Scientist: A tryptophan sits amid the helices and loops of this site on a bacterial carboxymuconolactone decarboxylase-like domain-containing protein. The target sequence is MNQPSARHERGEAIFKEVFGREPRPGSYPEFLEITVDHLFGEIWARPHLSVEERELVALTAVALARTDWELRGHIGAALNLGMSREKVVEVIIQLAYYGGWPVANNGLRVAQEVFAELDNASGKDADDDK

The starting nanobody is EVQVVESGGGLVQPGGSLRLSCAASGFTFNNMILGMAWYRQAPGNQHERVAIILIGNKTKYRDSVKGRFTISRDNAKNTGYLQMNSLKSEDTAVYYCATSVLLPRSPEKSKAYWGQGTQVTVSS

The predicted pose of the binder on its target:
Amino acid sequence: MNQPSARHERGEAIFKEVFGREPRPGSYPEFLEITVDHLFGEIWARPHLSVEERELVALTAVALARTDWELRGHIGAALNLGMSREKVVEVIIQLAYYGGWPVANNGLRVAQEVFAELDNASGKDADDDK
Amino acid sequence: EVQVVESGGGLVQPGGSLRLSCAASGFTFNNMILGMAWYRQAPGNQHERVAIILIGNKTKYRDSVKGRFTISRDNAKNTGYLQMNSLKSEDTAVYYCATSVLLPRSPEKSKAYWGQGTQVTVSS
């Protein structure tokens, strides 16, 4: 087997930073490899936008496209990178004015679902303390 | 499938320190880690949550460990840590890592994946 390229290793590292986990094939391994190598290893590695700023762009794009699968993932990525729930909601509210109320309503529904699952994960026996 | 493996347990004297590690792997492209938590169970007792670190790095601790234990996460390695300082005999237990993961399909649910546990023993 060939050793991973420097581009591939860079793409994996950026993917892990953004999503907090390893990239793993789901359905089309060749397309995942293109995603890791090119999207993350080349495009997300470019200067002039921070990883957080690139996530804002990605979040906006998937919300407008109404691709709920990717939207769930990118809401998670935004939270993983330190965006507040309020900031995520604010991005989606602004999209009502650029992409229409159905886009915003759908995005807010998906965000609420992700937040509810996060609340479920946090609602165990331990005391609430930072 | 998502897999969780703990390490770092052992025998330590009162007042000592240990660092537990929780390595998570096997995620699909669309999974998101909502949180990583440490639970412990002493013989005859139920599991109790000791600490949790949530997406966005918010942490919560059981009162009995506040100030002594610190939970952290290294996103690049999919690994969580529990730094345990000033250990007491009552901290003796099997420690389990639980990783809560947002599922991409199915009715908008998350699932907690548990490791096999690592023994921590605090005795003179």

Where do they meet?

Colleague: Every structure and outcome here is computed, with nothing measured in a lab. The binder's CDR1 lies against target F15, F19 and R21, with binder M32 over target G73 and G76. CDR2 reaches target L79, N80 and L118, while CDR3 meets the target's R72, E117 and that tryptophan, W69.

Scientist: Is L34F/E108D likely to strengthen binding?

Colleague: No, it is predicted to weaken it greatly, so the start remains the running best. Binder L34 in CDR1 rests against target E117, L118 and A121, and E108 in CDR3 sits near the like-charged target E113. The candidate cannot be placed reliably. The ring may crowd the helix, but either swap could be responsible.

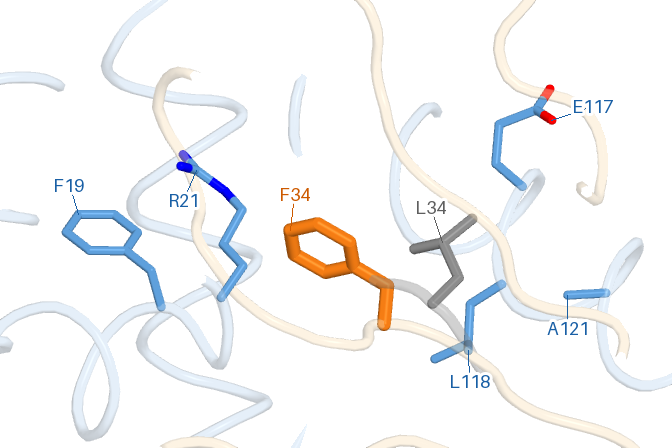
L34F is overlaid on the earlier pose near target E117, L118 and A121, with the old side chain gray, the new one orange and target residues blue. These views use one predicted model apiece and draw its polar contacts as dashes; the text counts only contacts that most of the models share.

Scientist: So if I introduce F29E/N30F, does binding go down?

Colleague: No, predicted binding goes up sharply, and this becomes the running best. In CDR1, position 29 gives up its contact with target F15 and its backbone hydrogen bond to R21, while F30 settles against R21, which the asparagine only grazed. An aromatic face suits arginine's flat charged group, though this pair cannot apportion the credit.

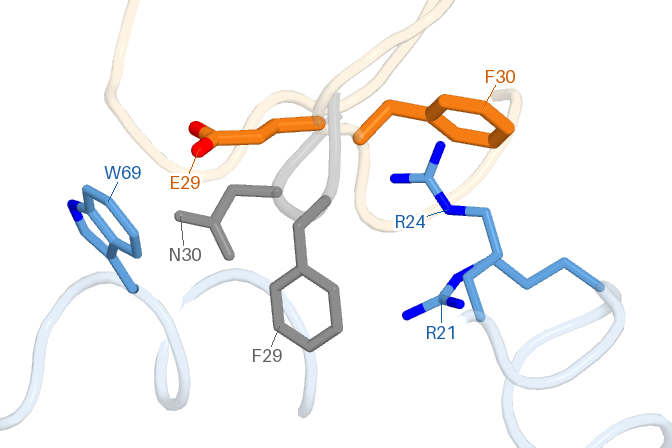
F29E/N30F appears near target R21, R24 and W69, with the old binder overlaid on the new pose.

Scientist: Does binding get worse or better with I55M/P104E?

Colleague: Much worse, by prediction, with no dependable pose. Binder I55 in CDR2 nestles among target G76, L79, N80 and L118, and P104 in CDR3 touches target W69. Losing a branched hydrophobe or putting a charge beside the tryptophan could each be costly.

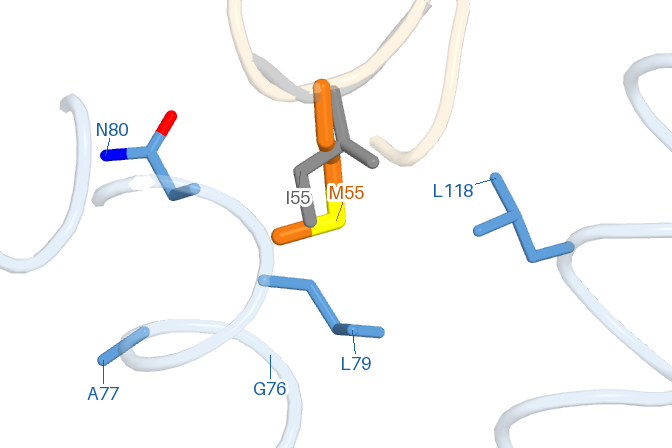
I55M is overlaid on the earlier pose beside target G76, L79, N80 and L118.

Scientist: Weaker or stronger: the binder with M32F?

Colleague: Weaker, in the prediction. The ring keeps methionine's contacts with target F19 and G76 but trades N80 for A77, and binder N31 leaves target G73. A rigid ring may be harder to accommodate than flexible methionine in this version of the binder.

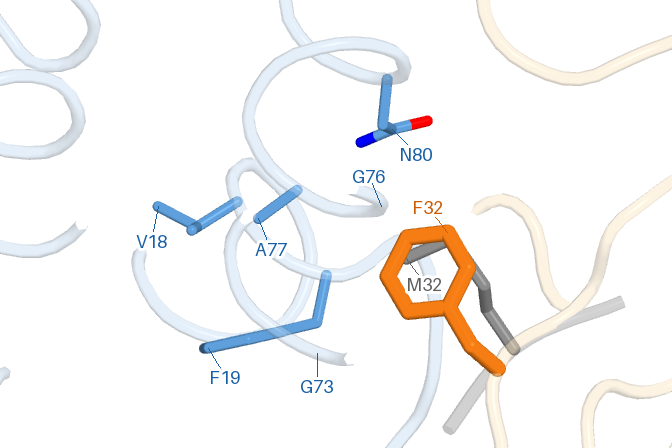
M32F is shown among target F19, G73, G76, A77 and N80.

Scientist: Is M32L/Y61L/L102T likely to strengthen binding?

Colleague: No, it is expected to weaken it. The pose shifts, and binder L32 loses target F19 and N80 while gaining V114. In CDR3, L102 lies against target R72 and V114, whereas the smaller, polar threonine only skims the surface. Position 61 in CDR2 has no lasting contact either way, so lost packing at 32 or 102 seems the likelier cause.

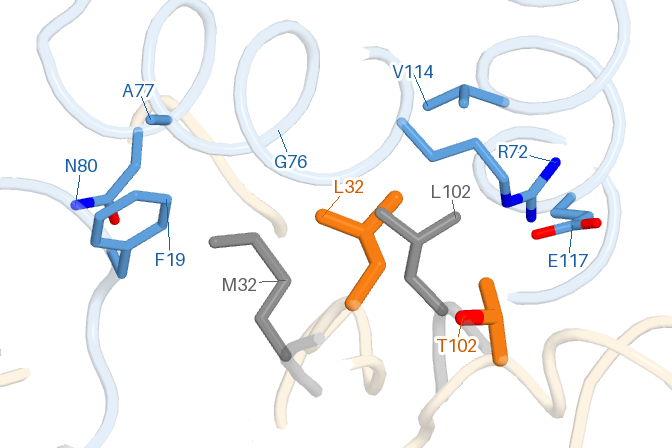
M32L and L102T are shown with target F19, R72, G76, N80 and V114.

Scientist: If I introduce T28Q/R105I, does binding go down?

Colleague: No, predicted binding holds steady, and the swaps are not kept. Either residue at CDR1 position 28 only brushes the target. In CDR3, isoleucine leans on target W69 as arginine does, suggesting that this contact does not require a positive charge.

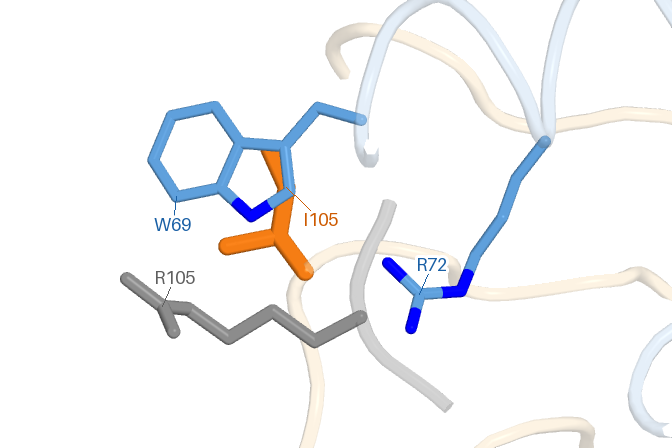
R105I is shown beside target W69 and R72.

Scientist: Can you tell me whether binding gets worse or better with S110D?

Colleague: Most likely neither, according to the prediction, so serine stays. At this CDR3 position both residues touch target N120 and hydrogen-bond to it. Aspartate can accept a bond from an amide, which may explain the even trade.

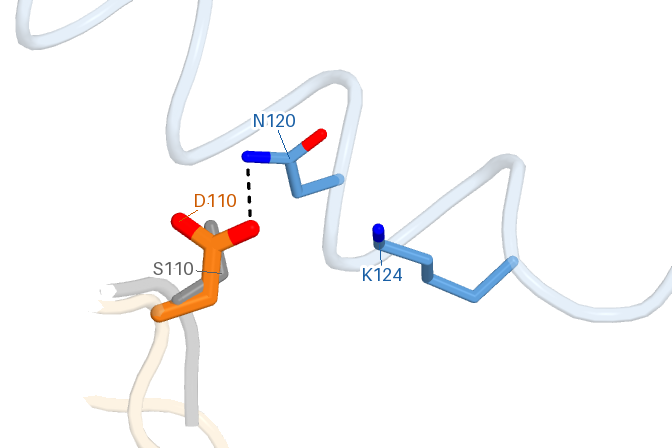
S110D is shown beside target N120 and K124.

Scientist: Weaker or stronger with N31S/M32Y/S106D?

Colleague: Far weaker, as modelled, and its placement is uncertain. In the running best, N31 bonds through the backbone to target R21, M32 touches target F19, and S106 in CDR3 hydrogen-bonds to target E117. Aspartate could repel that glutamate, or tyrosine's hydroxyl could fit poorly near F19, but the effects cannot be separated.

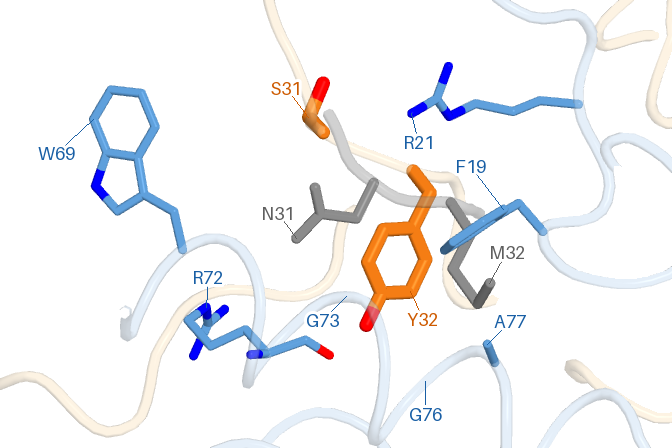
M32Y and N31S are overlaid on the earlier pose near target F19, R21, G73 and G76.

Scientist: Is L54N/L103P likely to strengthen binding?

Colleague: No, a large loss is predicted, and no convincing pose emerges. Binder L54 in CDR2 rests on target S122, and L103 in CDR3 makes a backbone hydrogen bond to target R72. Asparagine offers less nonpolar surface, while proline removes a backbone NH and restricts the loop. Either might unseat the binder.

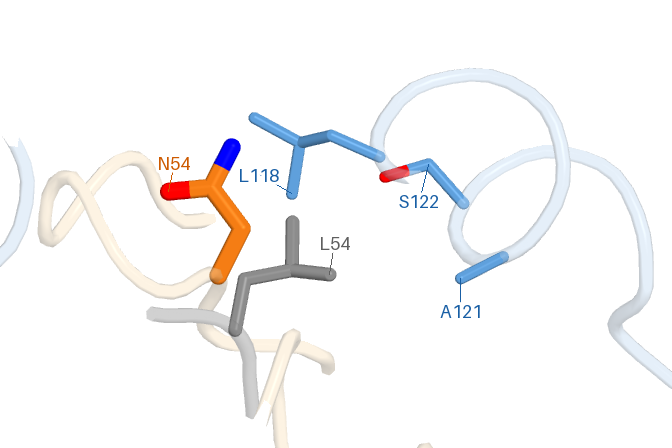
L54N is shown with target L118, A121 and S122.

Scientist: So if I introduce L34V/I55K, does binding go down?

Colleague: Yes, it drops steeply in the prediction. Binder L34 and I55 both contact target L118. Valine shortens one side chain, and lysine brings a charge toward target L79 and L118. That plausibly spoils a hydrophobic patch, though there is no trustworthy pose to confirm it.

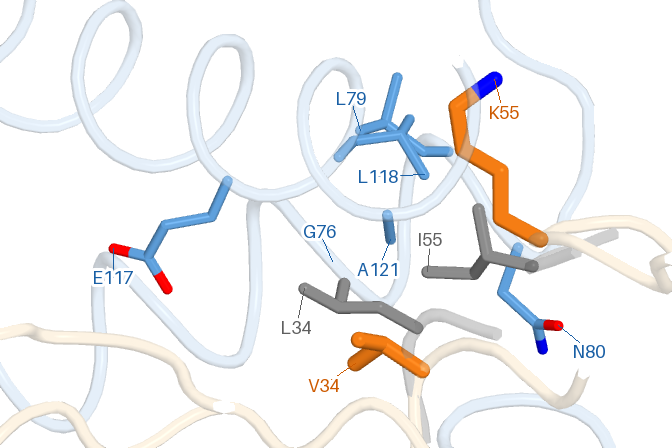
L34V/I55K is overlaid on the earlier pose near target L79, N80, E117 and L118.

Scientist: Does binding get worse or better with N31Q/M32L?

Colleague: Worse, the prediction says. Binder Q31 keeps the backbone bond to target R21 but loses G73, and L32 retains only target G76. Both candidates with leucine at 32 lose target F19 and fare worse, hinting that its reach is too short, although neither tests it alone.

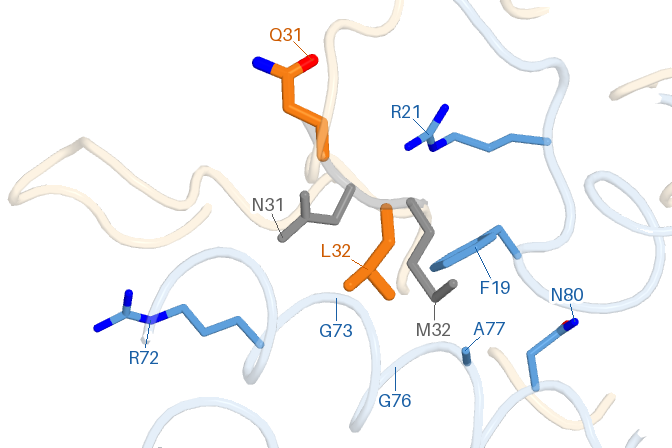
N31Q/M32L is shown among target F19, R21, G73, G76 and N80.

Scientist: Weaker or stronger: the binder with E29F?

Colleague: Weaker, as computed. Restoring phenylalanine recovers the contact with target F15 and the backbone bond to R21, whereas glutamate merely grazes target R24 and W69. The local contacts therefore don't explain the result. Binder N31 and M32 lose target G73 and N80 respectively, so the cost may lie further along the loop.

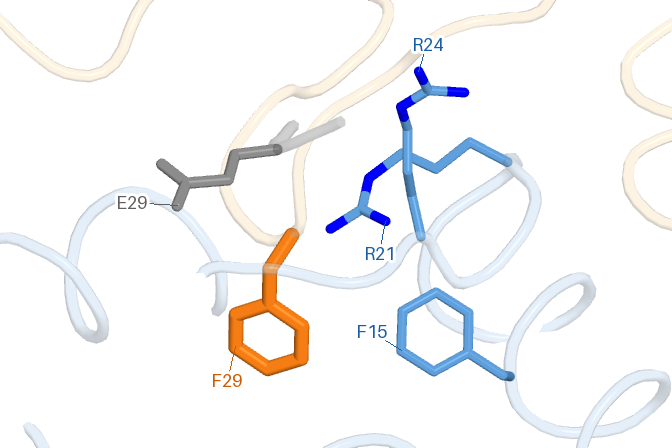
E29F appears near target F15, R21 and R24, with the old binder overlaid on the new pose.

Scientist: Is F30Y/L103G likely to strengthen binding?

Colleague: No, it is predicted to be neutral, so the running best stands. The ring at binder position 30 moves from target R21 to W69, while binder E29 picks up a backbone bond to R21. G103 preserves the backbone bond to target R72, which suggests that the main chain matters more there than leucine's side chain.

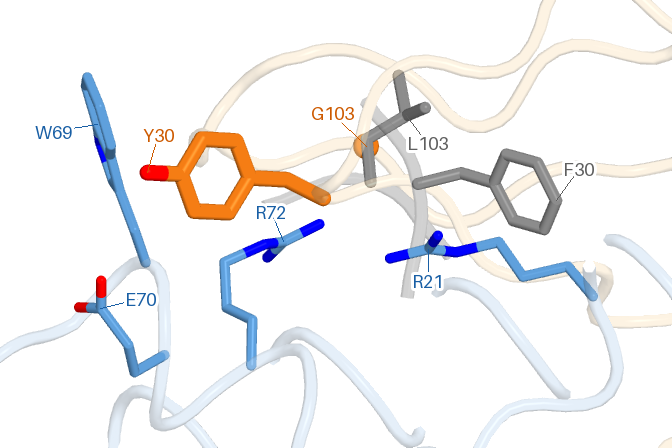
F30Y/L103G appears near target R21, W69 and R72, with the old binder overlaid on the new pose.

Scientist: If I introduce E29D/S106D, does binding go down?

Colleague: Yes, modelled binding drops a long way, leaving no reliable pose. Binder E29 has little contact to lose, while S106 hydrogen-bonds to target E117. Both candidates carrying S106D fare very poorly, consistent with repulsion between acids, but the shorter side chain at 29 could also contribute.

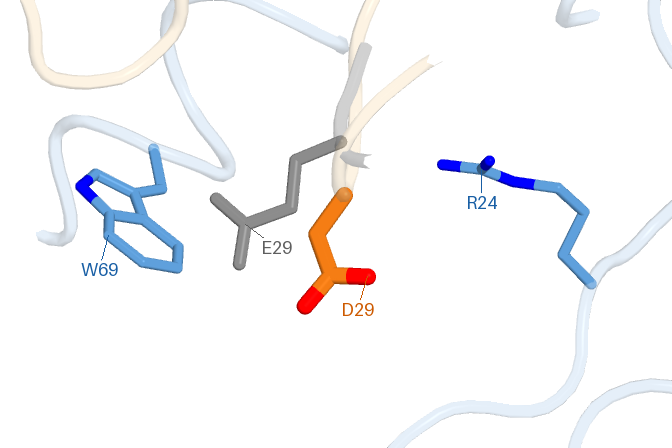
E29D is overlaid on the earlier pose near target R24 and W69.

Scientist: Does binding get worse or better with P104L?

Colleague: Better, by prediction, and the swap joins the running best. Leucine keeps proline's contact with target W69 and the backbone bond to R72, and adds packing against R72 and G73. Glycine leaves room on a helix surface, and the longer hydrophobic side chain probably fills it.

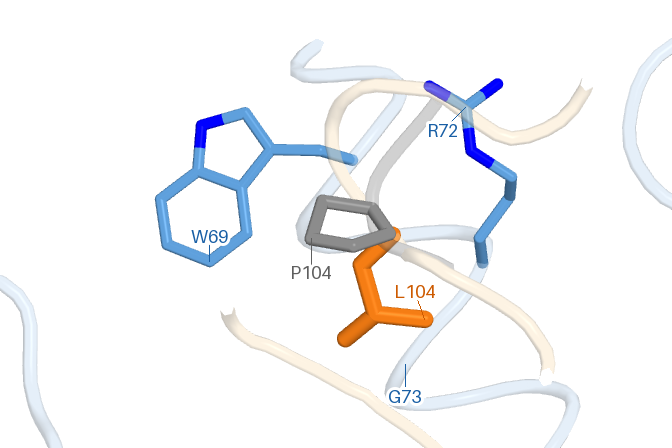
P104L is shown with target W69, R72 and G73.

Scientist: Weaker or stronger with E29A/M32F/G56P?

Colleague: Stronger, as modelled, so all three are carried forward. Binder A29 makes a backbone bond to target R21, where glutamate has no stable contact. F32 adds target A77 to F19 and G76. In CDR2, P56 sits against target N80 and G82, where glycine hardly reaches the surface. Since M32F alone hurts in an earlier background, either its partners outweigh it or the changed surroundings suit it better.

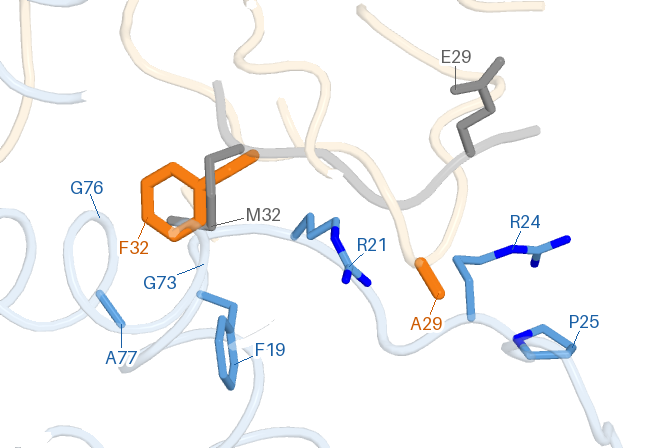
M32F and E29A are shown with target F19, R21, G76 and A77.

Scientist: Which candidate ranks highest overall?

Colleague: The one differing from the start by F29A/N30F/M32F/G56P/P104L. It is predicted to bind far better, with a confidently modelled interface. Its sequence is EVQVVESGGGLVQPGGSLRLSCAASGFTAFNFILGMAWYRQAPGNQHERVAIILIPNKTKYRDSVKGRFTISRDNAKNTGYLQMNSLKSEDTAVYYCATSVLLLRSPEKSKAYWGQGTQVTVSS

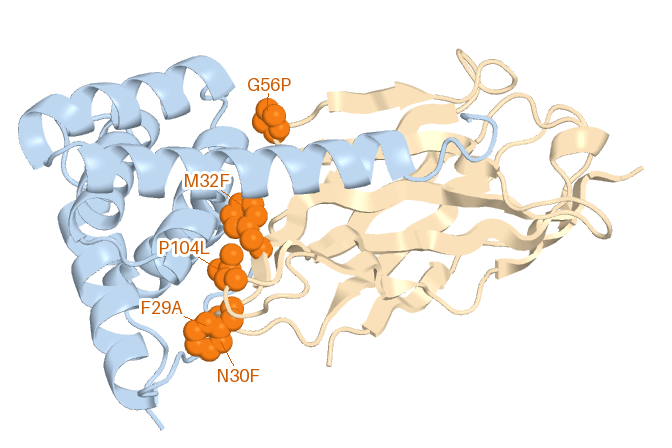
The whole final complex is shown with the target pale blue, the binder pale orange and the side chains that differ from the start as orange spheres.

Scientist: What does this target want from a binder?

Colleague: The predictions favor hydrophobic side chains against its helices. Binder L104 covers target R72 and G73, the clearest gain from a single swap. Binder L34, L54 and I55 gather around target L118, and binder L102 meets target V114. Position 32 does best reaching target F19, with methionine or, alongside A29, P56 and L104, phenylalanine.

They also favor backbone hydrogen bonds from binder 29 and 31 to target R21 and from 104 to target R72. Polar residues complete the interface, with binder R49 and K60 bonding to target S122, and S110 to target E117. Binder positions 28, 103, 105 and 110 appear to allow some variation.

They disfavor phenylalanine at binder position 29. On the less certain evidence of combined swaps, they also argue against leucine or tyrosine at 32, resizing L34, replacing I55, polar residues at 54 or 102, proline at 103, and acids at 104 or 106.